# Fitting a minibinder to a pseudomurein-binding protein

A surface that mixes charged and oily side chains poses a double problem. A binder must cover the nonpolar groups while offering partners to the polar groups it cuts off from water. This site on a pseudomurein-binding protein from Methanobacteriales is such a surface, with arginines and lysines among leucines, valines and a phenylalanine. All structures and changes in binding described here are computed predictions, not measurements.

The target sequence is: MESLTLEQYRKMVKKVLEFKRLNGDLPDYAVVDGCRIYKKEYIDMIERVNKFFLQMGRNPESVDILPLDDVPVVEKVLIH

The starting minibinder, 89 residues long, is: MSELKKEILKNLYKVADIVYDDIEDNEEVLDQIDNIVYRFIIKGDFDKISKEKKIRDIERLIKVMEKYDTEKGREVLEILKKILELLKQ

Structure prediction before any mutation:
Amino acid sequence: MESLTLEQYRKMVKKVLEFKRLNGDLPDYAVVDGCRIYKKEYIDMIERVNKFFLQMGRNPESVDILPLDDVPVVEKVLIH
Amino acid sequence: MSELKKEILKNLYKVADIVYDDIEDNEEVLDQIDNIVYRFIIKGDFDKISKEKKIRDIERLIKVMEKYDTEKGREVLEILKKILELLKQ
Repeated sequence: MESLTLEQYRKMVKKVLEFKRLNGDLPDYAVVDGCRIYKKEYIDMIERVNKFFLQMGRNPESVDILPLDDVPVVEKVLIH
Repeated sequence: MSELKKEILKNLYKVADIVYDDIEDNEEVLDQIDNIVYRFIIKGDFDKISKEKKIRDIERLIKVMEKYDTEKGREVLEILKKILELLKQ
């Protein structure tokens, strides 16, 4: 999965919020429709949506999941 | 975390829960709540946001919610007014 629709994005945000409400911290990853989105990835996505909202007055229709070059493959495996 | 902050965030989590679960067909409301939950909860910058800006952000959401005349919209409005009272203490 290379992007989330806005609907999928909101599912992701809801899961992040619920985890933080229950545990006091942001989750290491969120799973949306079988796709695992790691913390640095979903934070980057949320920041880009917020920036778009401030500029355009609305959210985008979709949000790209951008690979993070500074996140090691080993870290992603260990989060499993 | 101060008890006042805890109470404000508790109420904001309630608002988000209702909006995401029950108000899914109002894009203006959904867009506003996405932005507020980012700034107040996810970014971790609650204490860095001025009191005046927090009040302005909540007042903007209230204005958007006032257009949404349903039982769930009125429930959200009551909670938002509580948040606003807490912010103005």

The binder meets the target with helices 1 and 2. In each round, a script makes one or two replacements in the best design so far, called the template. Target residues are labelled as such, and all others belong to the binder.

## Around target R10 and F53

Round 1 combines L30H and Q32F in helix 2, and the result is far inferior by the score. Histidine still rests against target R10, and phenylalanine turns a glancing contact with target F53 into a fuller one. However, D34 stops packing against target R10, and I42 loses target L17. A polar ring may fit poorly where leucine sat, but either replacement could be responsible.

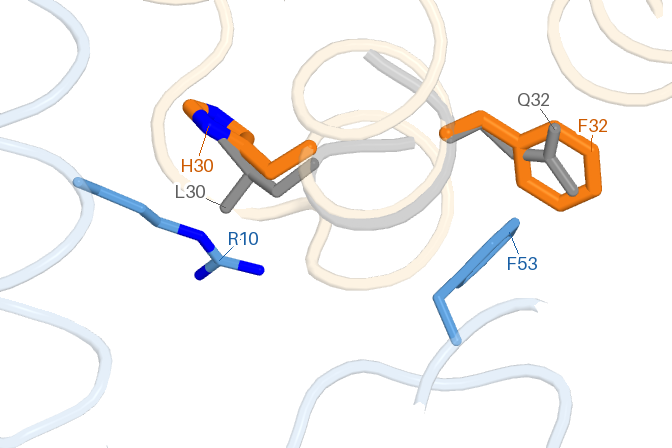
L30H and Q32F beside target R10 and F53, with old side chains in gray, new ones in orange and target residues in blue. Throughout, dashed lines are the polar contacts of just the one model drawn; the text goes by what most predictions agree on, which may be fewer bonds.

In round 2, Y13V in helix 1 and N35F in helix 2 are together expected to hurt greatly. Valine keeps tyrosine's contact with target R21 but loses target L17. Phenylalanine gives up a hydrogen bond to target N50 and lies across target N50, F53 and L54. Despite new polar contacts elsewhere, I42 also parts from target L17 and I46, so lost nonpolar cover may outweigh the gains.

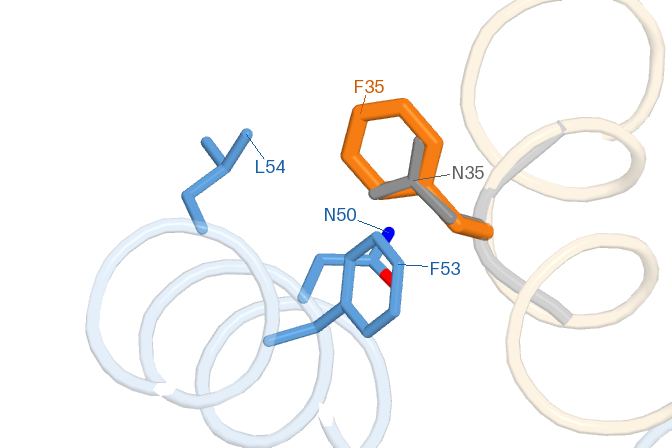
N35F with target N50, F53 and L54.

Round 3 pairs D31K with R39T, both in helix 2, and is far inferior to the template by the score. D31 forms a salt bridge with target R10, hydrogen-bonds to target N59 and touches target F53 and R58. Lysine retains only target F53, and neighbouring E27 and D34 lose contacts too. Threonine drops a marginal contact with target N50. Placing a positive charge among arginines is the likelier cause, though it is not tested alone.

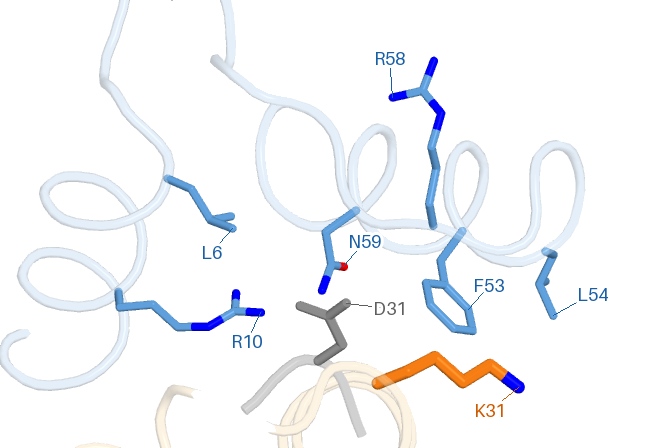
D31K among target residues including R10, F53, R58 and N59.

Round 4 brings Y13K and L30I, which are expected to hurt severely. In the template, Y13 lies against target L17 and R21, and L30 against target R10. The variant cannot be placed reliably on the target, so there are no new contacts to explain the result.

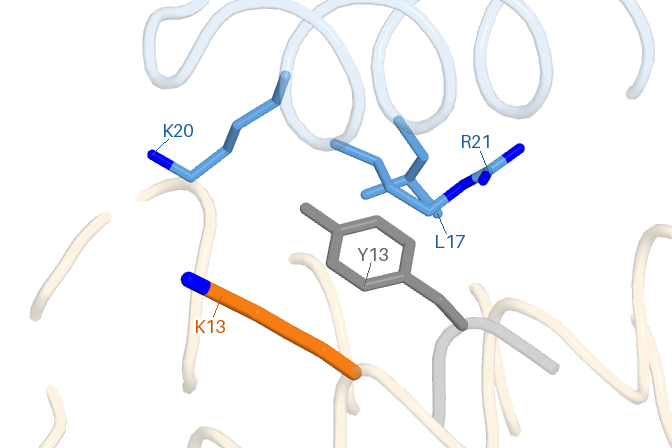
Y13K near target L17, K20 and R21.

E27N, alone in round 5, leaves the score about level. Its salt bridge from helix 2 to target R10 becomes a hydrogen bond. A neutral partner seems sufficient here, perhaps because D31 and D34 already pair with that arginine. The starting design remains the template.

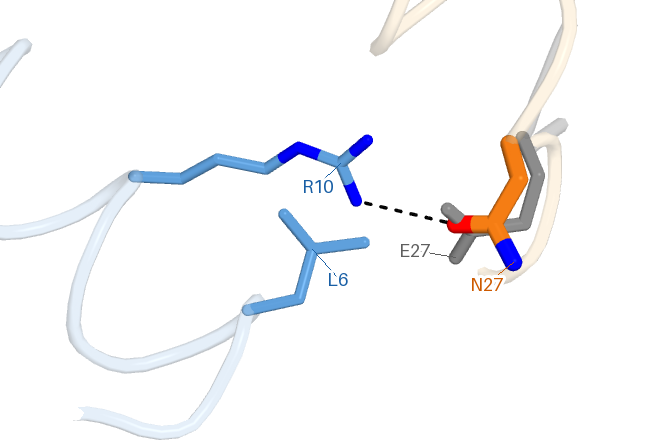
E27N beside target L6 and R10.

Round 6 makes the single replacement N35Y, which is far superior by the score. Asparagine hydrogen-bonds to target N50 and touches target F53, whereas tyrosine spreads over both and reaches target L54. A broad ring covering this largely nonpolar patch appears to be worth more than the hydrogen bond. Phenylalanine reaches the same residues in round 2, which casts suspicion on Y13V there without proving it. N35Y joins the template.

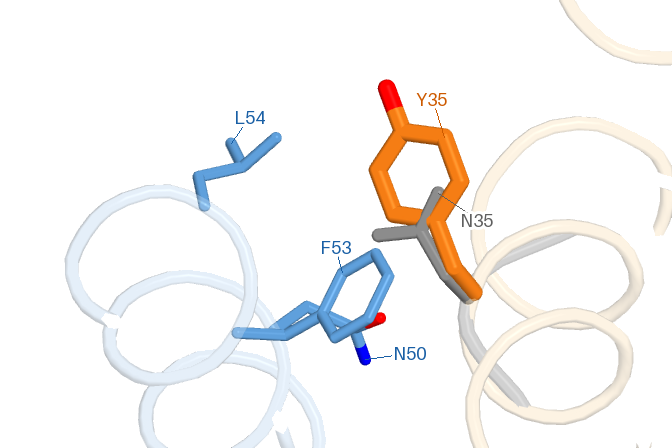
N35Y with target N50, F53 and L54.

## The middle of helix 2 and the adjoining helix 1

Round 7 introduces Y13D and D34Q, a pair expected to hurt badly. The replacements remove the ring over target L17 and R21 and neutralize an aspartate that pairs with target R10 and hydrogen-bonds to target N59. No dependable bound arrangement emerges, and the two effects cannot be separated.

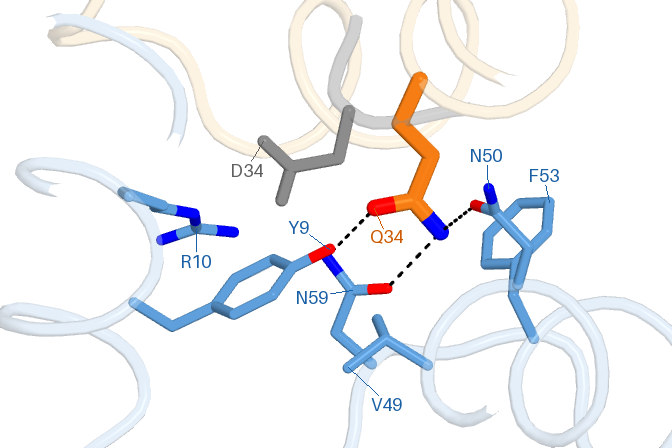
D34Q amid target residues including Y9, R10 and N59.

With L30V and Y38F, round 8 is far inferior by the score. Valine still touches target R10, and phenylalanine keeps tyrosine's contacts with target I46, E47 and N50. The losses appear elsewhere: Y20 and D34 no longer pack against target R10, and I42 leaves target I46. Even conservative trimming may shift how neighbouring side chains sit.

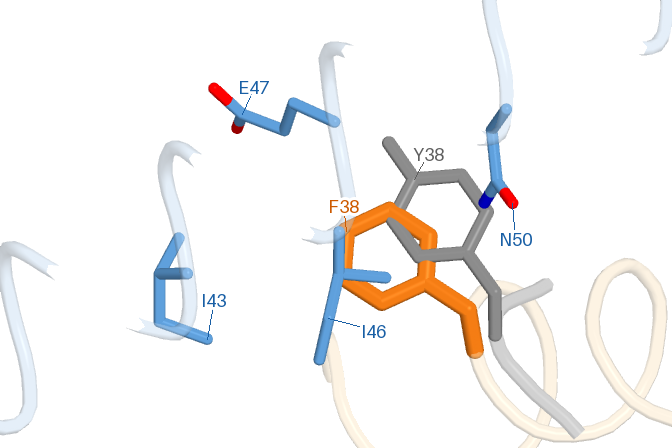
Y38F with target I43, I46, E47 and N50.

Round 9 tests D34L alone, and it is expected to hurt a great deal. Leucine finds target V13 but gives up the salt bridge to target R10 and the hydrogen bond to target N59. Y20 also loses target V13, and new hydrogen bonds from Y20 and Y38 do not compensate. The likely lesson is that an oily side chain cannot satisfy the polar groups that this aspartate serves.

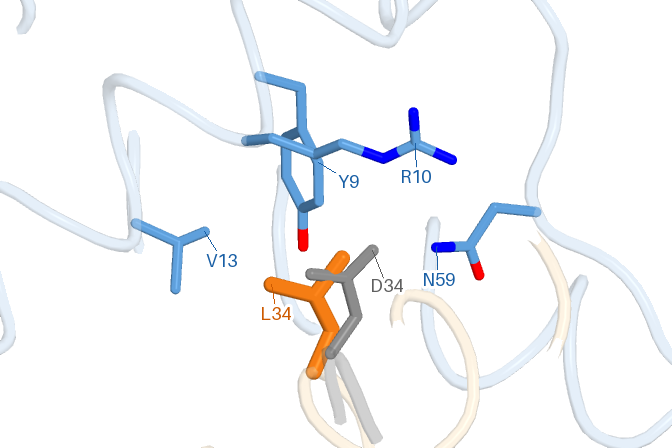
D34L among target Y9, R10, V13 and N59.

In round 10, the helix 1 replacements Y13H and Y20Q give a design far inferior by the score. Histidine preserves the contacts with target L17 and R21, while glutamine leaves target R10 and V13 for target K14. Packing also shifts at D34, I41 and I42. Both new side chains are smaller and less hydrophobic than tyrosine, so either may cover the target helix less well.

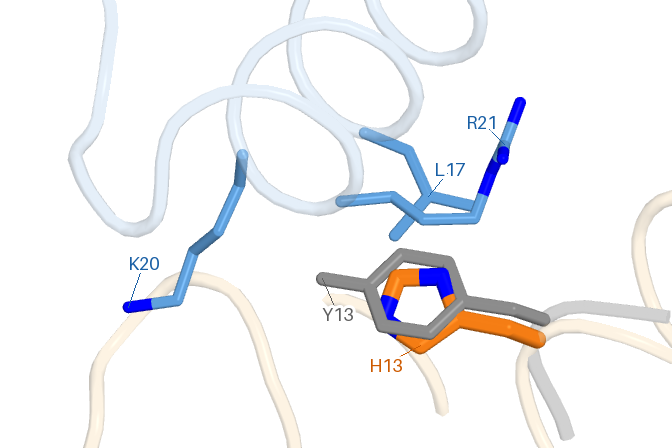
Y13H beside target L17, K20 and R21.

V37A, the helix 2 replacement in round 11, is expected to hurt. Alanine still touches target L17, but Y20 loses target R10 and V13, and E27 loses its salt bridge. Y38 and I42 gain contacts, which suggests that the binder settles differently without valine's bulk.

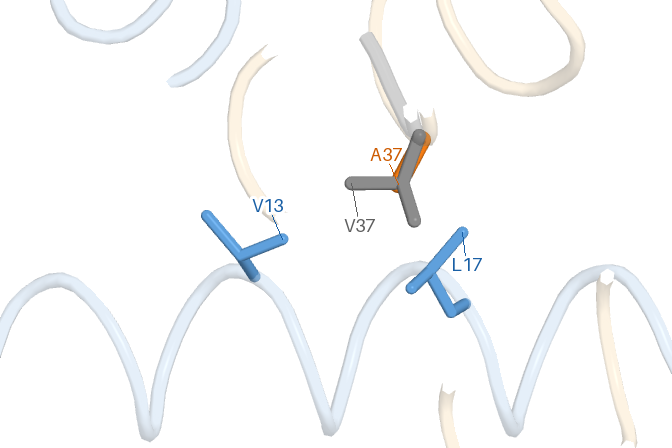
V37A with target V13 and L17.

Round 12 combines Q32V with Y35L and is inferior by the score. Position 32 only grazes target F53, before and after. Leucine at 35 holds target N50 and F53 but misses target L54, and Y20 loses target V13. This fits the idea that the ring's reach matters, although Q32V may contribute.

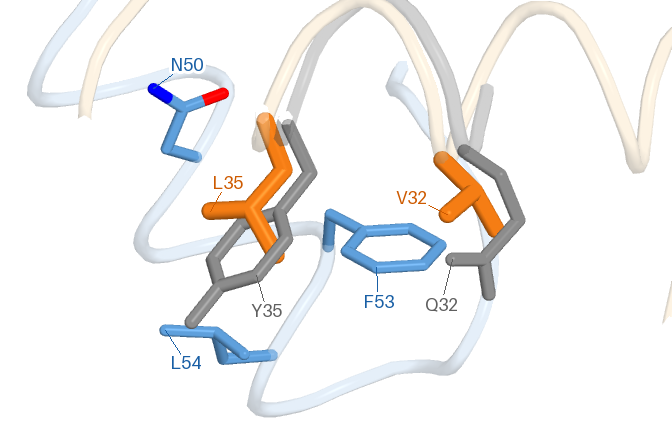
Y35L and Q32V near target N50, F53 and L54.

## The rim and the contact face of helix 2

Round 13 tries D21E in helix 1, and it is expected to make little difference. Either acid forms a salt bridge with target K14, whose flexible side chain can probably accommodate the extra length. The template keeps D21.

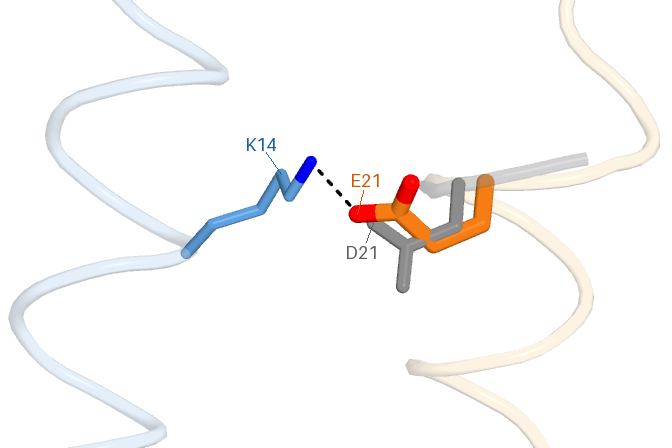
D21E beside target K14.

Round 14 pairs R39I in helix 2 with I79L in helix 4, and the design is superior by the score. Neither position contacts the target consistently, before or after, so the contacts do not explain the gain. Better packing within the binder is one possibility, and less positive charge near a basic site is another. Both replacements enter the template.

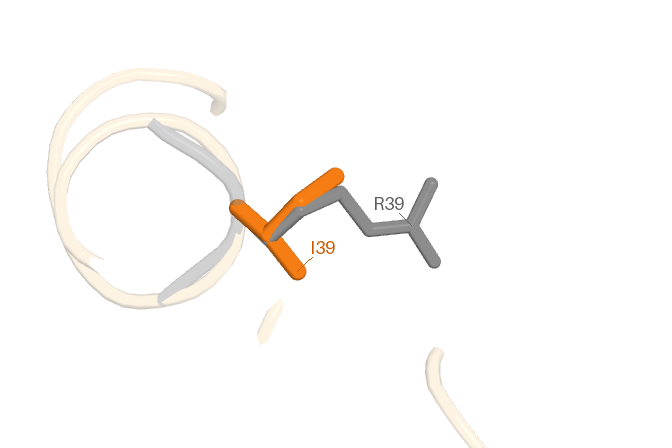
R39I, with no target residue near enough to be drawn.

Together, D17N in helix 1 and Y38H in helix 2 are expected to hurt substantially in round 15. Asparagine removes a negative charge close to target E18. Histidine keeps the contacts with target I46, E47 and N50 and adds a hydrogen bond to the last. These changes look harmless and leave the result unexplained, though a smaller, more polar ring may suit target I46 poorly.

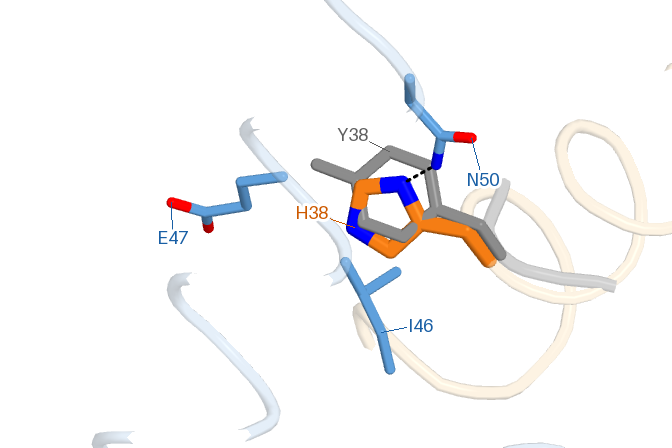
Y38H with target I46, E47 and N50.

Round 16 repeats D34L on the updated template, and again it is far inferior by the score. Leucine now touches target Y9 as well as target V13, but the aspartate's links to target R10 and N59 are gone, as is the E27 salt bridge. Added nonpolar contact again seems a poor exchange for that polar network, and D34 stays.

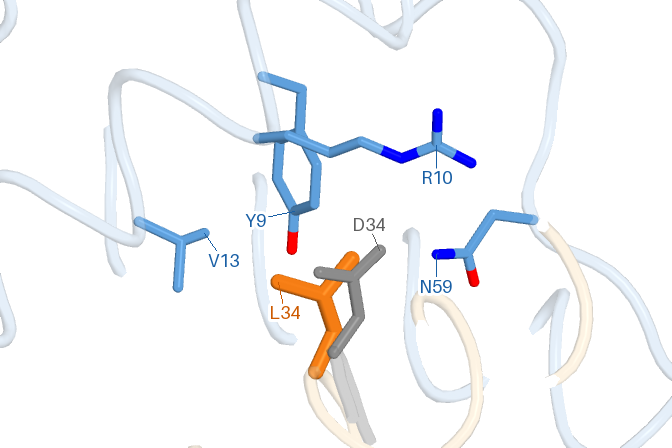
D34L beside target Y9, R10, V13 and N59.

## The interface as a whole

The best design comes from round 14. It carries N35Y, R39I and I79L, and is far superior to the start by the score, with a confidently predicted interface.

Its sequence is: MSELKKEILKNLYKVADIVYDDIEDNEEVLDQIDYIVYIFIIKGDFDKISKEKKIRDIERLIKVMEKYDTEKGREVLELLKKILELLKQ

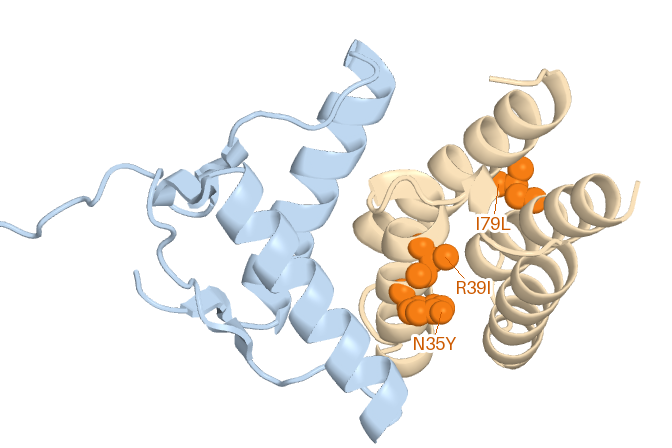
The whole final complex, with the target pale blue, the binder pale orange and side chains that differ from the start as orange spheres.

The predictions favor acidic side chains facing target R10 and N59. The evidence is clearest for D34, where leucine alone is expected to hurt on both templates tried, while support for D31 comes from a paired change. There is more freedom nearby, as position 27 tolerates asparagine and position 21 accepts either acid opposite target K14.

Around this polar centre, the predictions favor broad nonpolar cover: tyrosine at 35 across target N50, F53 and L54, and valine rather than alanine at 37 against target L17. Keeping Y13, Y20, L30 and Y38 looks prudent, though each is changed only alongside another residue. I41 and I42 add nonpolar contacts but are untested, and I39 and L79 are favored as a pair. The changes to avoid, as modelled, are a positive charge at 31, loss of the acid at 34, and smaller or more polar side chains over the target's oily patches.